Engineer: The target is an acyl carrier protein from an unclassified Streptomyces, possibly a single domain of it: MWDERFEYVLRGSLPYPDVDVEFRTDTDLRDLGLDSLGVVDLLAELEKIYRVNCMDLVLDAENLTRVGDLWQVVRRSREKQRDAAA

The starting nanobody, numbered sequentially along its chain, is: QVQLVESGGGLVQAGGSLRLSCTASGRTSSILFAAWFRQAPGKERDRVSAILLIGGETWYHDSVKGRFTISRDNAKNTVYLQMNSLKPEDTAVYYCAALVDNSDSPVLLPIYWGQGTQVTVSS

Co-folded model of the target and the binder:
């Protein structure tokens, strides 16, 4: 499951600020108001927080639809970075 | 309906330079992210370089750092790869991949691919 930092970045990236919205794994990103540019912006912010490569995030994010999918992209990128450093 | 067209490939001697171009066609399309890949015969496709529209952040594979430069011309909706100090090891088909802003897309992050352009570096 994701941590508090993930939700902080996600709330800050929404085009309509609804701080009370509950994020579930099946929450649809388009229902939150995100479009392609918004998701690219969001991935750039996640790069800063999780110290992952934003370009890998974008390339791994094909078929993104839900909040859970976004978290999986972040998690996989962190694992790749750890494996490359070993 | 978006198409990516690469150009600028060819035959060059080692130590030479080439500039690849990747142009997104389609009405009012904007590149949000672009990357160059290459694939040599019998090898897997490698990521070479990438650029993010927002902030202009760039990435380079270690094997090309200091020799290759990725850039963008917003007015022409075009991404470039300047390749300097070319080596025979750089010989490959180079592919452009791009995330193009398309509100009619059924997917949130539609990534498009070009057909590739051959770069051959002779020793």
């Amino acid at each position: 499951m994701w941590d508090e930092r993930f939700e902080y970045v996600l709330r800050g990236s929404l085009p309509y600020p609804d701080v009370d919205v509950e994020f579930r794994t099946d929450t649809d990103l388009r229902d939150l108001g995100l479009d392609s540019l918004g998701v690219v912006d969001l991935l750039a912010e996640l790069e800063k927080i999780y110290r992952v490569n934003c370009m890998d995030l974008v390339l791994d994010a094909e078929n993104l639809t839900r909040v859970g999918d976004l978290w999986q992209v972040v998690r996989r990128s962190r694992e790749k970075q750890r494996d490359a450093a070993a | 309906q978006v198409q990516l067209v690469e150009s600028g490939g060819g035959l060059v001697q080692a130590g030479g330079s080439l500039r690849l171009s990747c142009t997104a066609s389609g009405r009012t399309s904007s590149i949000l992210f672009a990357a160059w890949f290459r694939q040599a015969p019998g090898k897997e496709r490698d990521r070479v370089s990438a650029i993010l529209l927002i902030g202009g952040e760039t990435w380079y594979h270690d094997s090309v750092k200091g020799r290759f430069t990725i850039s963008r011309d917003n007015a022409k909706n075009t991404v470039y790869l300047q390749m300097n100090s070319l080596k025979p090891e750089d010989t490959a088909v180079y592919y452009c991949a791009a995330l193009v802003d398309n509100s009619d897309s059924p997917v949130l992050l539609p990534i498009y691919w070009g057909q590739g352009t051959q770069v051959t570096v002779s020793s």

Analyst: Every structure and binding outcome here comes from computation rather than experiment.

Engineer: What does L108F do in the binder's CDR3?

Analyst: Predicted binding is weaker. Leu108 lies against the target's Leu29, Arg30, Asp35 and Val39, with a backbone hydrogen bond to Ser36. The phenylalanine mutant has no reliable placement, perhaps because a rigid ring fits there poorly.

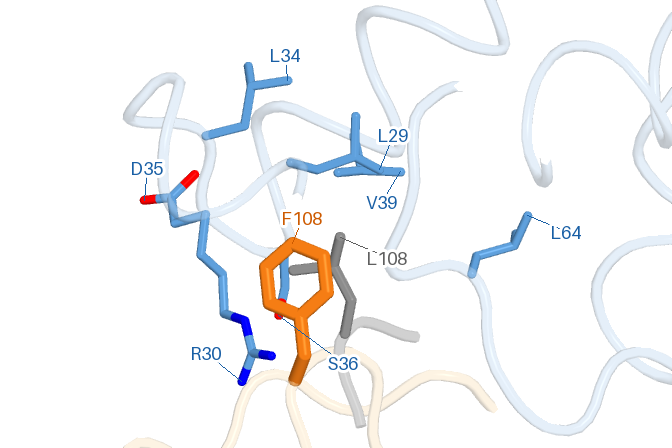
L108F near target Arg30, Asp35, Ser36 and Val39, with the old side chain gray, the new one orange and target residues blue. Throughout, dashed lines are the polar contacts of just the one model drawn; the text counts only contacts that most of the models share.

Engineer: And L52P, in CDR2?

Analyst: It weakens predicted binding. Leu52 covers the target's Val40 and Met55, and with proline the docking becomes uncertain. Proline reaches less far and constrains the backbone, either of which could matter.

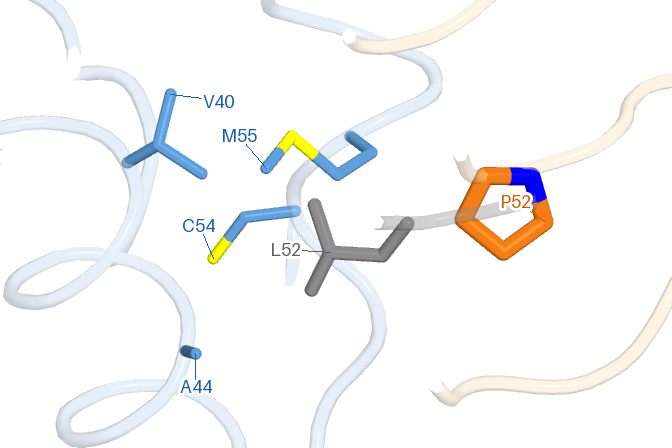
L52P with target Val40, Ala44 and Met55.

Engineer: What about V107T+L108V?

Analyst: This CDR3 pair is predicted to bind more weakly, with no dependable pose. In the incumbent, Val107's backbone hydrogen-bonds to target Arg30, next to Leu108's contacts. Threonine adds polarity and valine shortens the reach, but their effects cannot be separated.

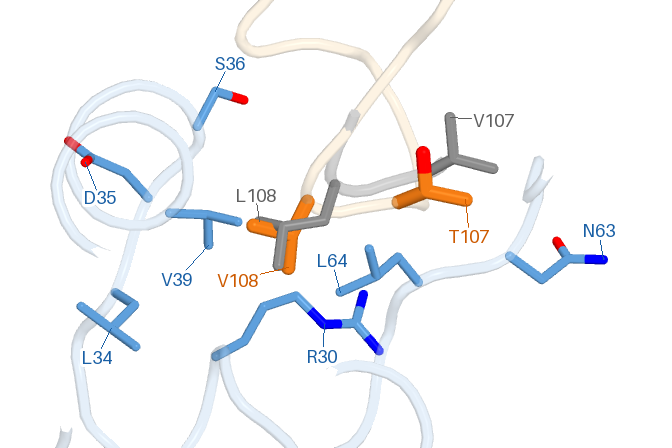
V107T+L108V with target Arg30, Asp35, Ser36 and Val39.

Engineer: How does L99D fare in CDR3?

Analyst: Predicted binding is much weaker. Leu99 only grazes the target's Val40 and Val58, yet the aspartate mutant cannot be placed reliably. Burying a charge beside those nonpolar side chains is probably costly.

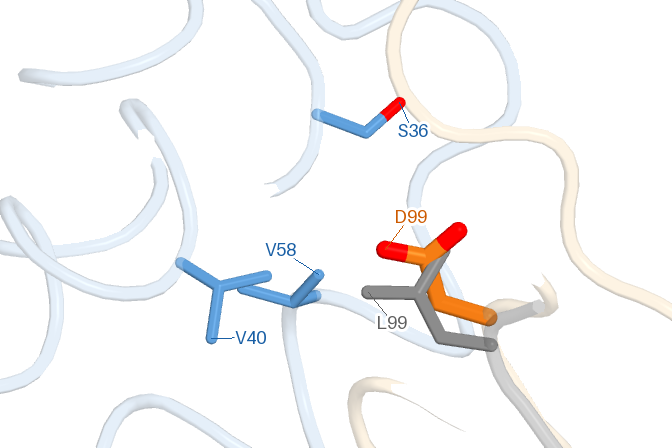
L99D with target Ser36, Val40 and Val58.

Engineer: Suppose we take T58I+L108Q.

Analyst: The prediction is much weaker binding, with the pose unresolved. Thr58 in CDR2 has no consistent target contact, while glutamine puts a polar amide where Leu108 meets target Leu29 and Val39. That suggests the second replacement, though the first could disturb the nanobody itself.

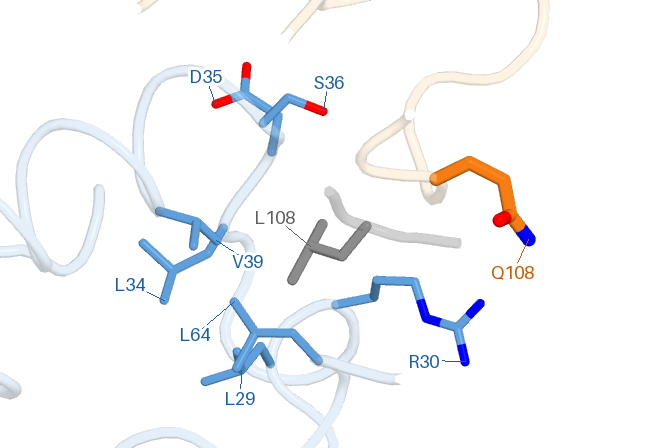
L108Q with target Leu29, Asp35, Ser36 and Val39.

Engineer: And L108M alone?

Analyst: Weaker predicted binding results. Methionine stays nonpolar, but the model no longer settles on a pose. In this design, leucine's branched shape may suit the surface around target Val39 better than a flexible chain.

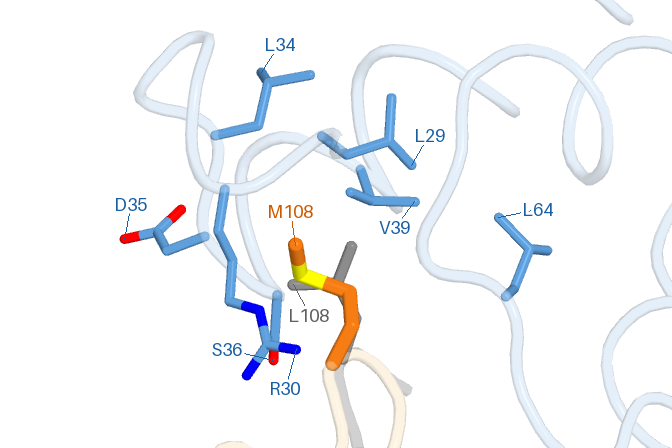
L108M with target Leu29, Asp35, Ser36 and Val39.

Engineer: What happens with I111A, in CDR3?

Analyst: Predicted binding is much stronger, and this becomes the incumbent. Alanine touches target Leu59 as isoleucine does, but other contacts change. The binder's Glu57 trades an unfavorable approach to target Glu47 for a salt bridge with Lys48. Binder Arg47 reaches target Asn53, and Leu99 reaches target Met55. Leu52 loses that methionine, and Leu108 loses its hydrogen bond to target Ser36. Removing bulk plausibly lets the whole nanobody seat differently.

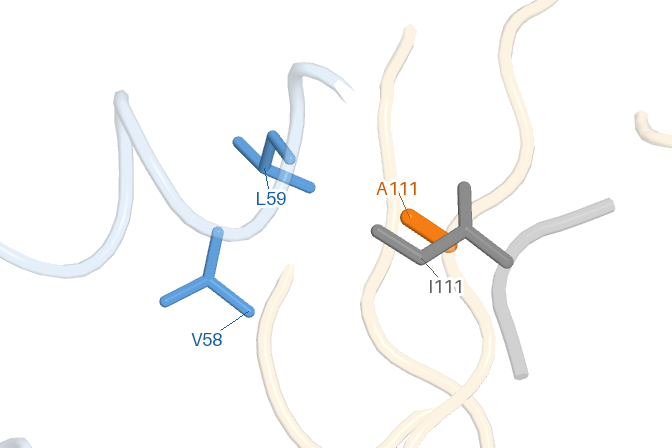
I111A with target Val58 and Leu59.

Engineer: With Ala111 in place, what does F33W+D101Y do?

Analyst: It strengthens predicted binding, so both replacements carry forward. In CDR1, Phe33 now touches only target Met55, whereas the larger tryptophan spans Met55 and Leu59. In CDR3, Tyr101 keeps Asp101's contact with target Ser36 but not its hydrogen bond. Elsewhere, Leu108 regains its backbone bond to Ser36, Arg47 hydrogen-bonds to target Asn53, and Pro106 loses a backbone bond to target Arg30. Wider nonpolar coverage may help, but the credit belongs to the pair.

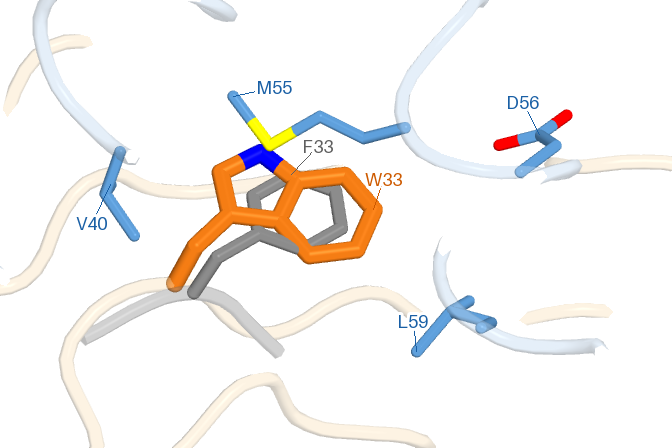
F33W with target Val40, Met55, Asp56 and Leu59.

Engineer: How does Y101Q+L108R compare?

Analyst: Predicted binding is essentially unchanged, and the incumbent stays. Gln101 still rests on target Ser36. Arg108 gives up leucine's close contacts and only brushes target Ser36, Asn63 and Leu64. Meanwhile, binder Asn102 makes a backbone hydrogen bond to Ser36, and Val107 meets target Leu29 and Arg30. These neighbors may compensate, so leucine is not indispensable in this setting.

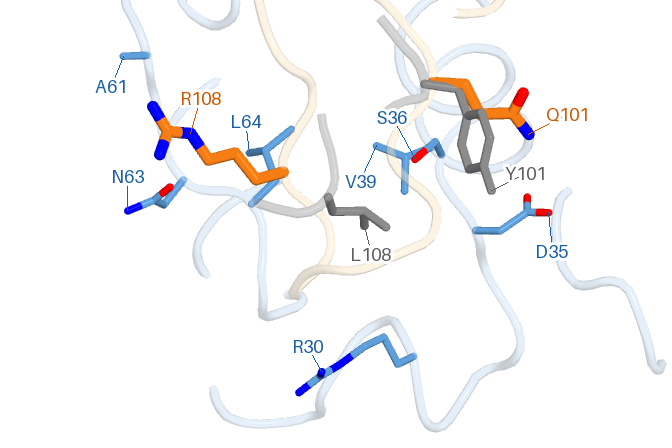
Y101Q+L108R with target Arg30, Ser36, Asn63 and Leu64.

Engineer: What about L32H, in CDR1?

Analyst: Binding is predicted to be far weaker. Leu32 sits against Ser36, Leu37 and Val40 on a target helix, and the histidine mutant finds no trustworthy pose. A flat, polar ring seems a poor match for this largely nonpolar patch.

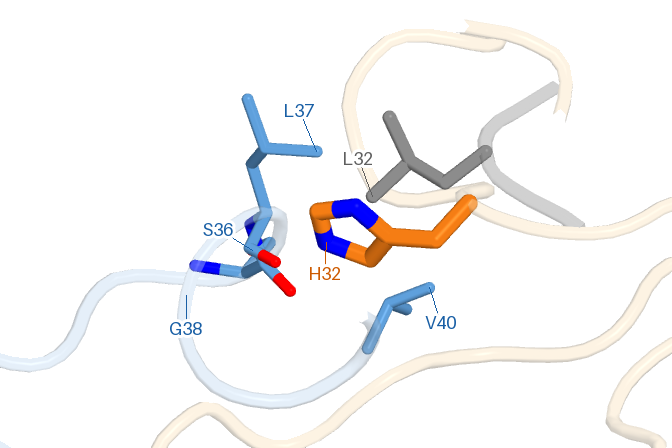
L32H laid onto the incumbent's pose, with target Ser36, Leu37 and Val40.

Engineer: And W59L+Y101N?

Analyst: Together they weaken predicted binding. Trp59 in CDR2 leans on target Asn53, while leucine there merely skims target Glu47. Asn101 hardly reaches target Ser36, and binder Leu99 loses target Met55. Shrinking two aromatics probably costs contact area, though neither is isolated.

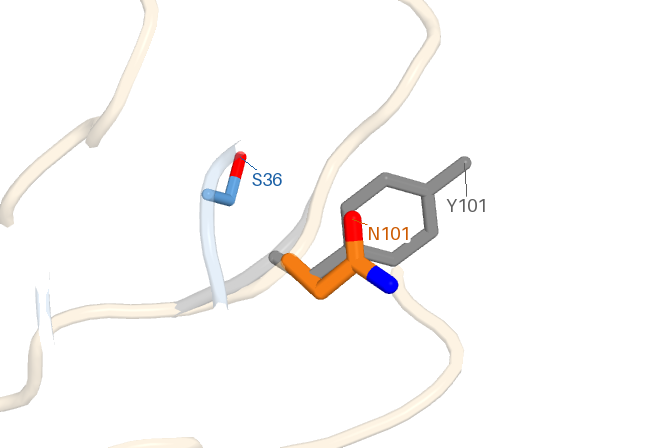
Y101N with target Ser36.

Engineer: What does L109V do in CDR3?

Analyst: Predicted binding becomes much weaker. Leu109 nestles against the target's Ser36, Val39 and Val40, and with valine the placement is uncertain. Valine is also nonpolar but shorter and branched nearer the backbone, so reach and shape probably matter.

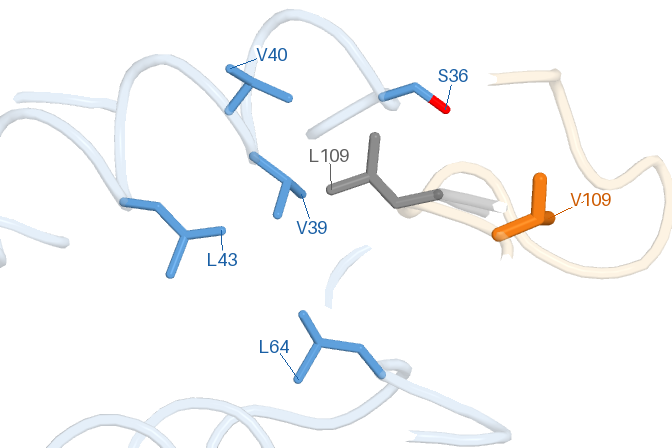
L109V with target Ser36, Val39, Val40 and Leu43.

Engineer: How about L99M?

Analyst: It gives weaker predicted binding. Methionine touches the same target residues as leucine: Met55, Val58 and Leu59. Binder Leu108 gains target Leu29 and loses its packing against Ser36. These contacts do not clearly explain the decline.

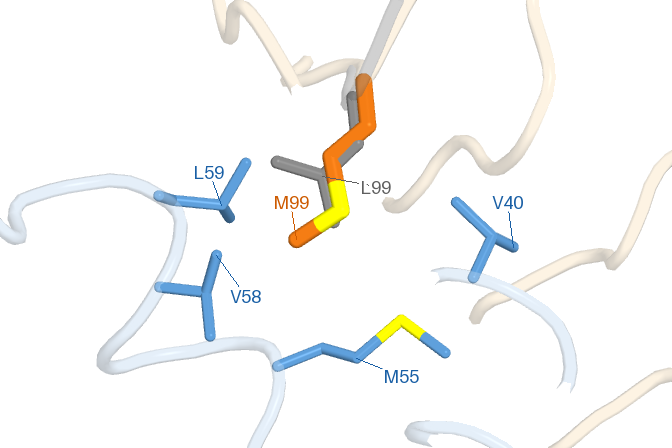
L99M with target Met55, Val58 and Leu59.

Engineer: What comes of L32I+V107T?

Analyst: Much weaker binding is predicted. Ile32 retains the target's Ser36, Leu37 and Val40. The binder's position 107 swaps a faint contact with target Asn63 for one with Arg30, and Leu108 gains target Leu29. So little changes that the contacts leave the loss unexplained.

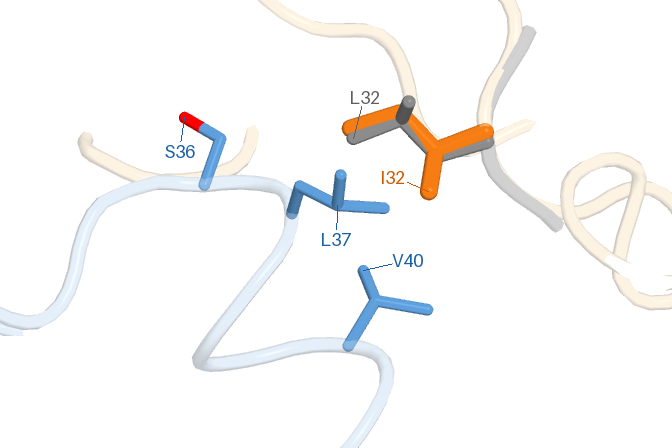
L32I with target Ser36, Leu37 and Val40.

Engineer: And L52G+L109F?

Analyst: Predicted binding is far weaker, without a settled pose. Glycine removes the side chain that now touches target Ala44, while phenylalanine may crowd Leu109's site beside target Val39 and Val40. Either could be responsible.

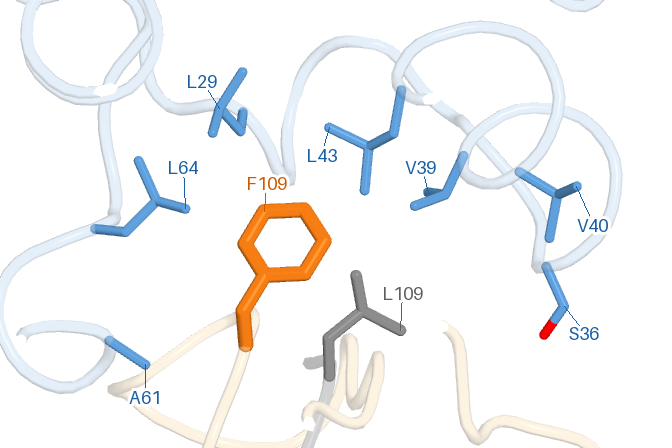
L109F with target Ser36, Val39, Val40 and Leu43.

Engineer: What does L109R give?

Analyst: It makes predicted binding weaker. Arginine leaves leucine's site and just grazes target Ala61 and Asn63 as the pose shifts. Binder Leu99 loses target Val58, and Leu108 loses target Asp35 and its bond to Ser36. Binder Glu57, Asn102 and Pro106 gain contacts with target Lys48, Ser36 and Arg30, respectively. These may offset some of the cost of vacating the nonpolar site.

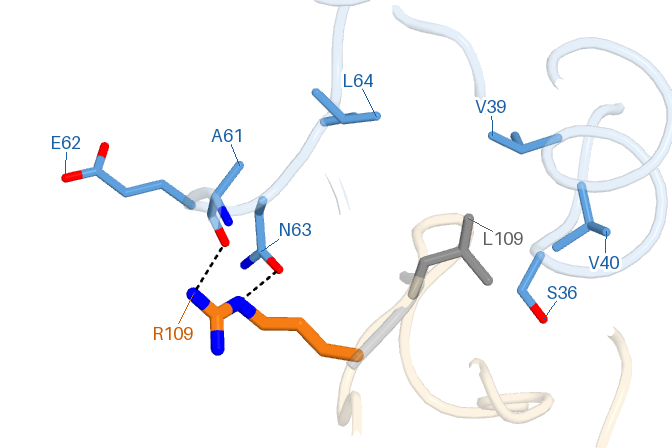
L109R with target Val39, Val40, Ala61 and Asn63.

Engineer: How does W33F+E57S fare?

Analyst: Its predicted binding is much weaker, and its pose is uncertain. The pair shrinks the ring covering target Met55 and Leu59 and removes the charge that pairs with target Lys48. Both losses could contribute.

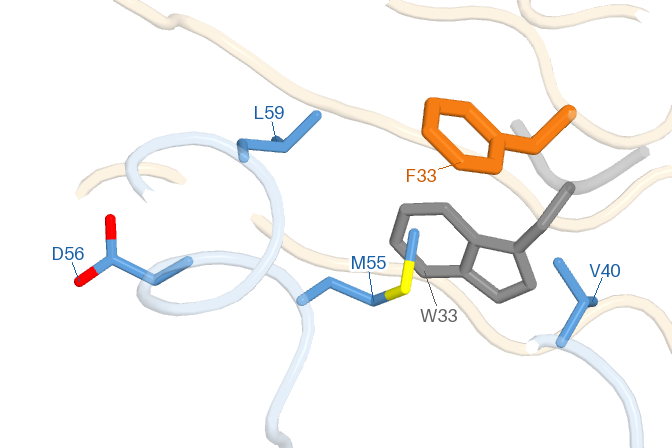
W33F with target Val40, Met55, Asp56 and Leu59.

Engineer: And L32D+L108F?

Analyst: Predicted binding is far weaker, with no reliable docking. Aspartate brings a charge to where Leu32 meets target Leu37 and Val40, and phenylalanine replaces the leucine beside target Asp35, Ser36 and Val39. L108F alone weakens the starting design's predicted binding, so aspartate need not be the only cause.

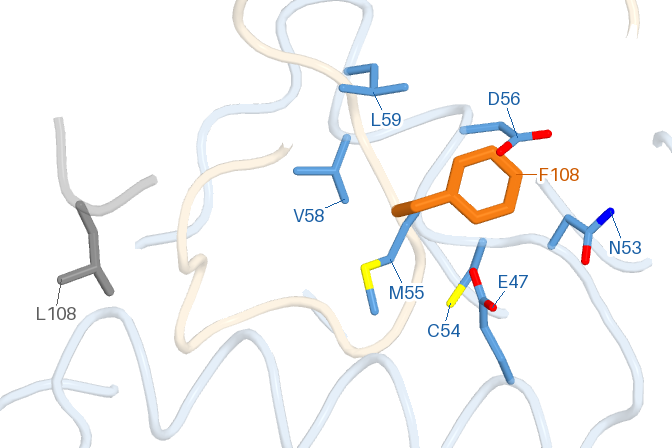
L108F laid onto the incumbent's pose, with target Asn53, Met55, Asp56 and Leu59.

Engineer: Which design comes out best overall?

Analyst: The one carrying F33W+D101Y+I111A, with a confidently modelled interface and much stronger predicted binding than the start: QVQLVESGGGLVQAGGSLRLSCTASGRTSSILWAAWFRQAPGKERDRVSAILLIGGETWYHDSVKGRFTISRDNAKNTVYLQMNSLKPEDTAVYYCAALVYNSDSPVLLPAYWGQGTQVTVSS

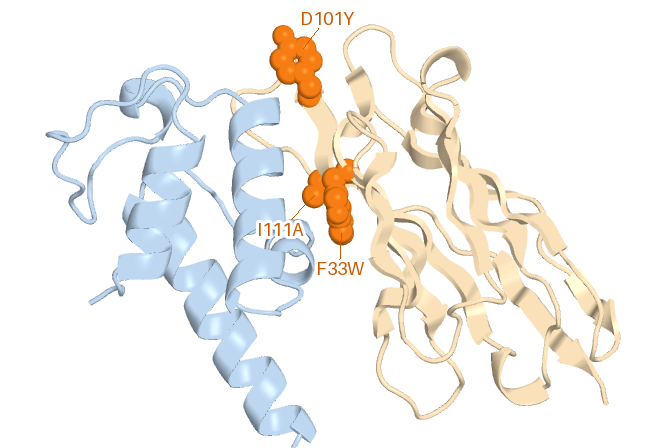
The whole final complex, with the target pale blue, the binder pale orange and side chains that differ from the start as orange spheres.

Engineer: What does this target want from a binder?

Analyst: The predictions favor closely fitted nonpolar side chains on two helical patches. The target's Ser36, Leu37, Val39 and Val40 are covered by the binder's Leu32, Leu108 and Leu109, with Tyr101 beside Ser36. The target's Met55, Val58 and Leu59 are covered by binder Trp33 and Leu99. Leu59 also meets binder Phe37, Ala97, Trp113 and Ala111, and a small side chain at 111 gives the clearest predicted gain. Trp33 and Tyr101 are supported as a pair.

Around these patches, the best model matches charges: binder Glu57 with target Lys48, and the framework's Arg47 with target Glu47 and Asp56 and its Arg45 with target Asp60. No mutant isolates these salt bridges.

The predictions argue against polar or charged side chains at binder positions 32, 99 and 109, and against proline in place of Leu52. Even conservative replacements such as L99M and L109V weaken predicted binding. Leucine is also the best-supported choice at 108, although arginine is tolerated alongside Gln101.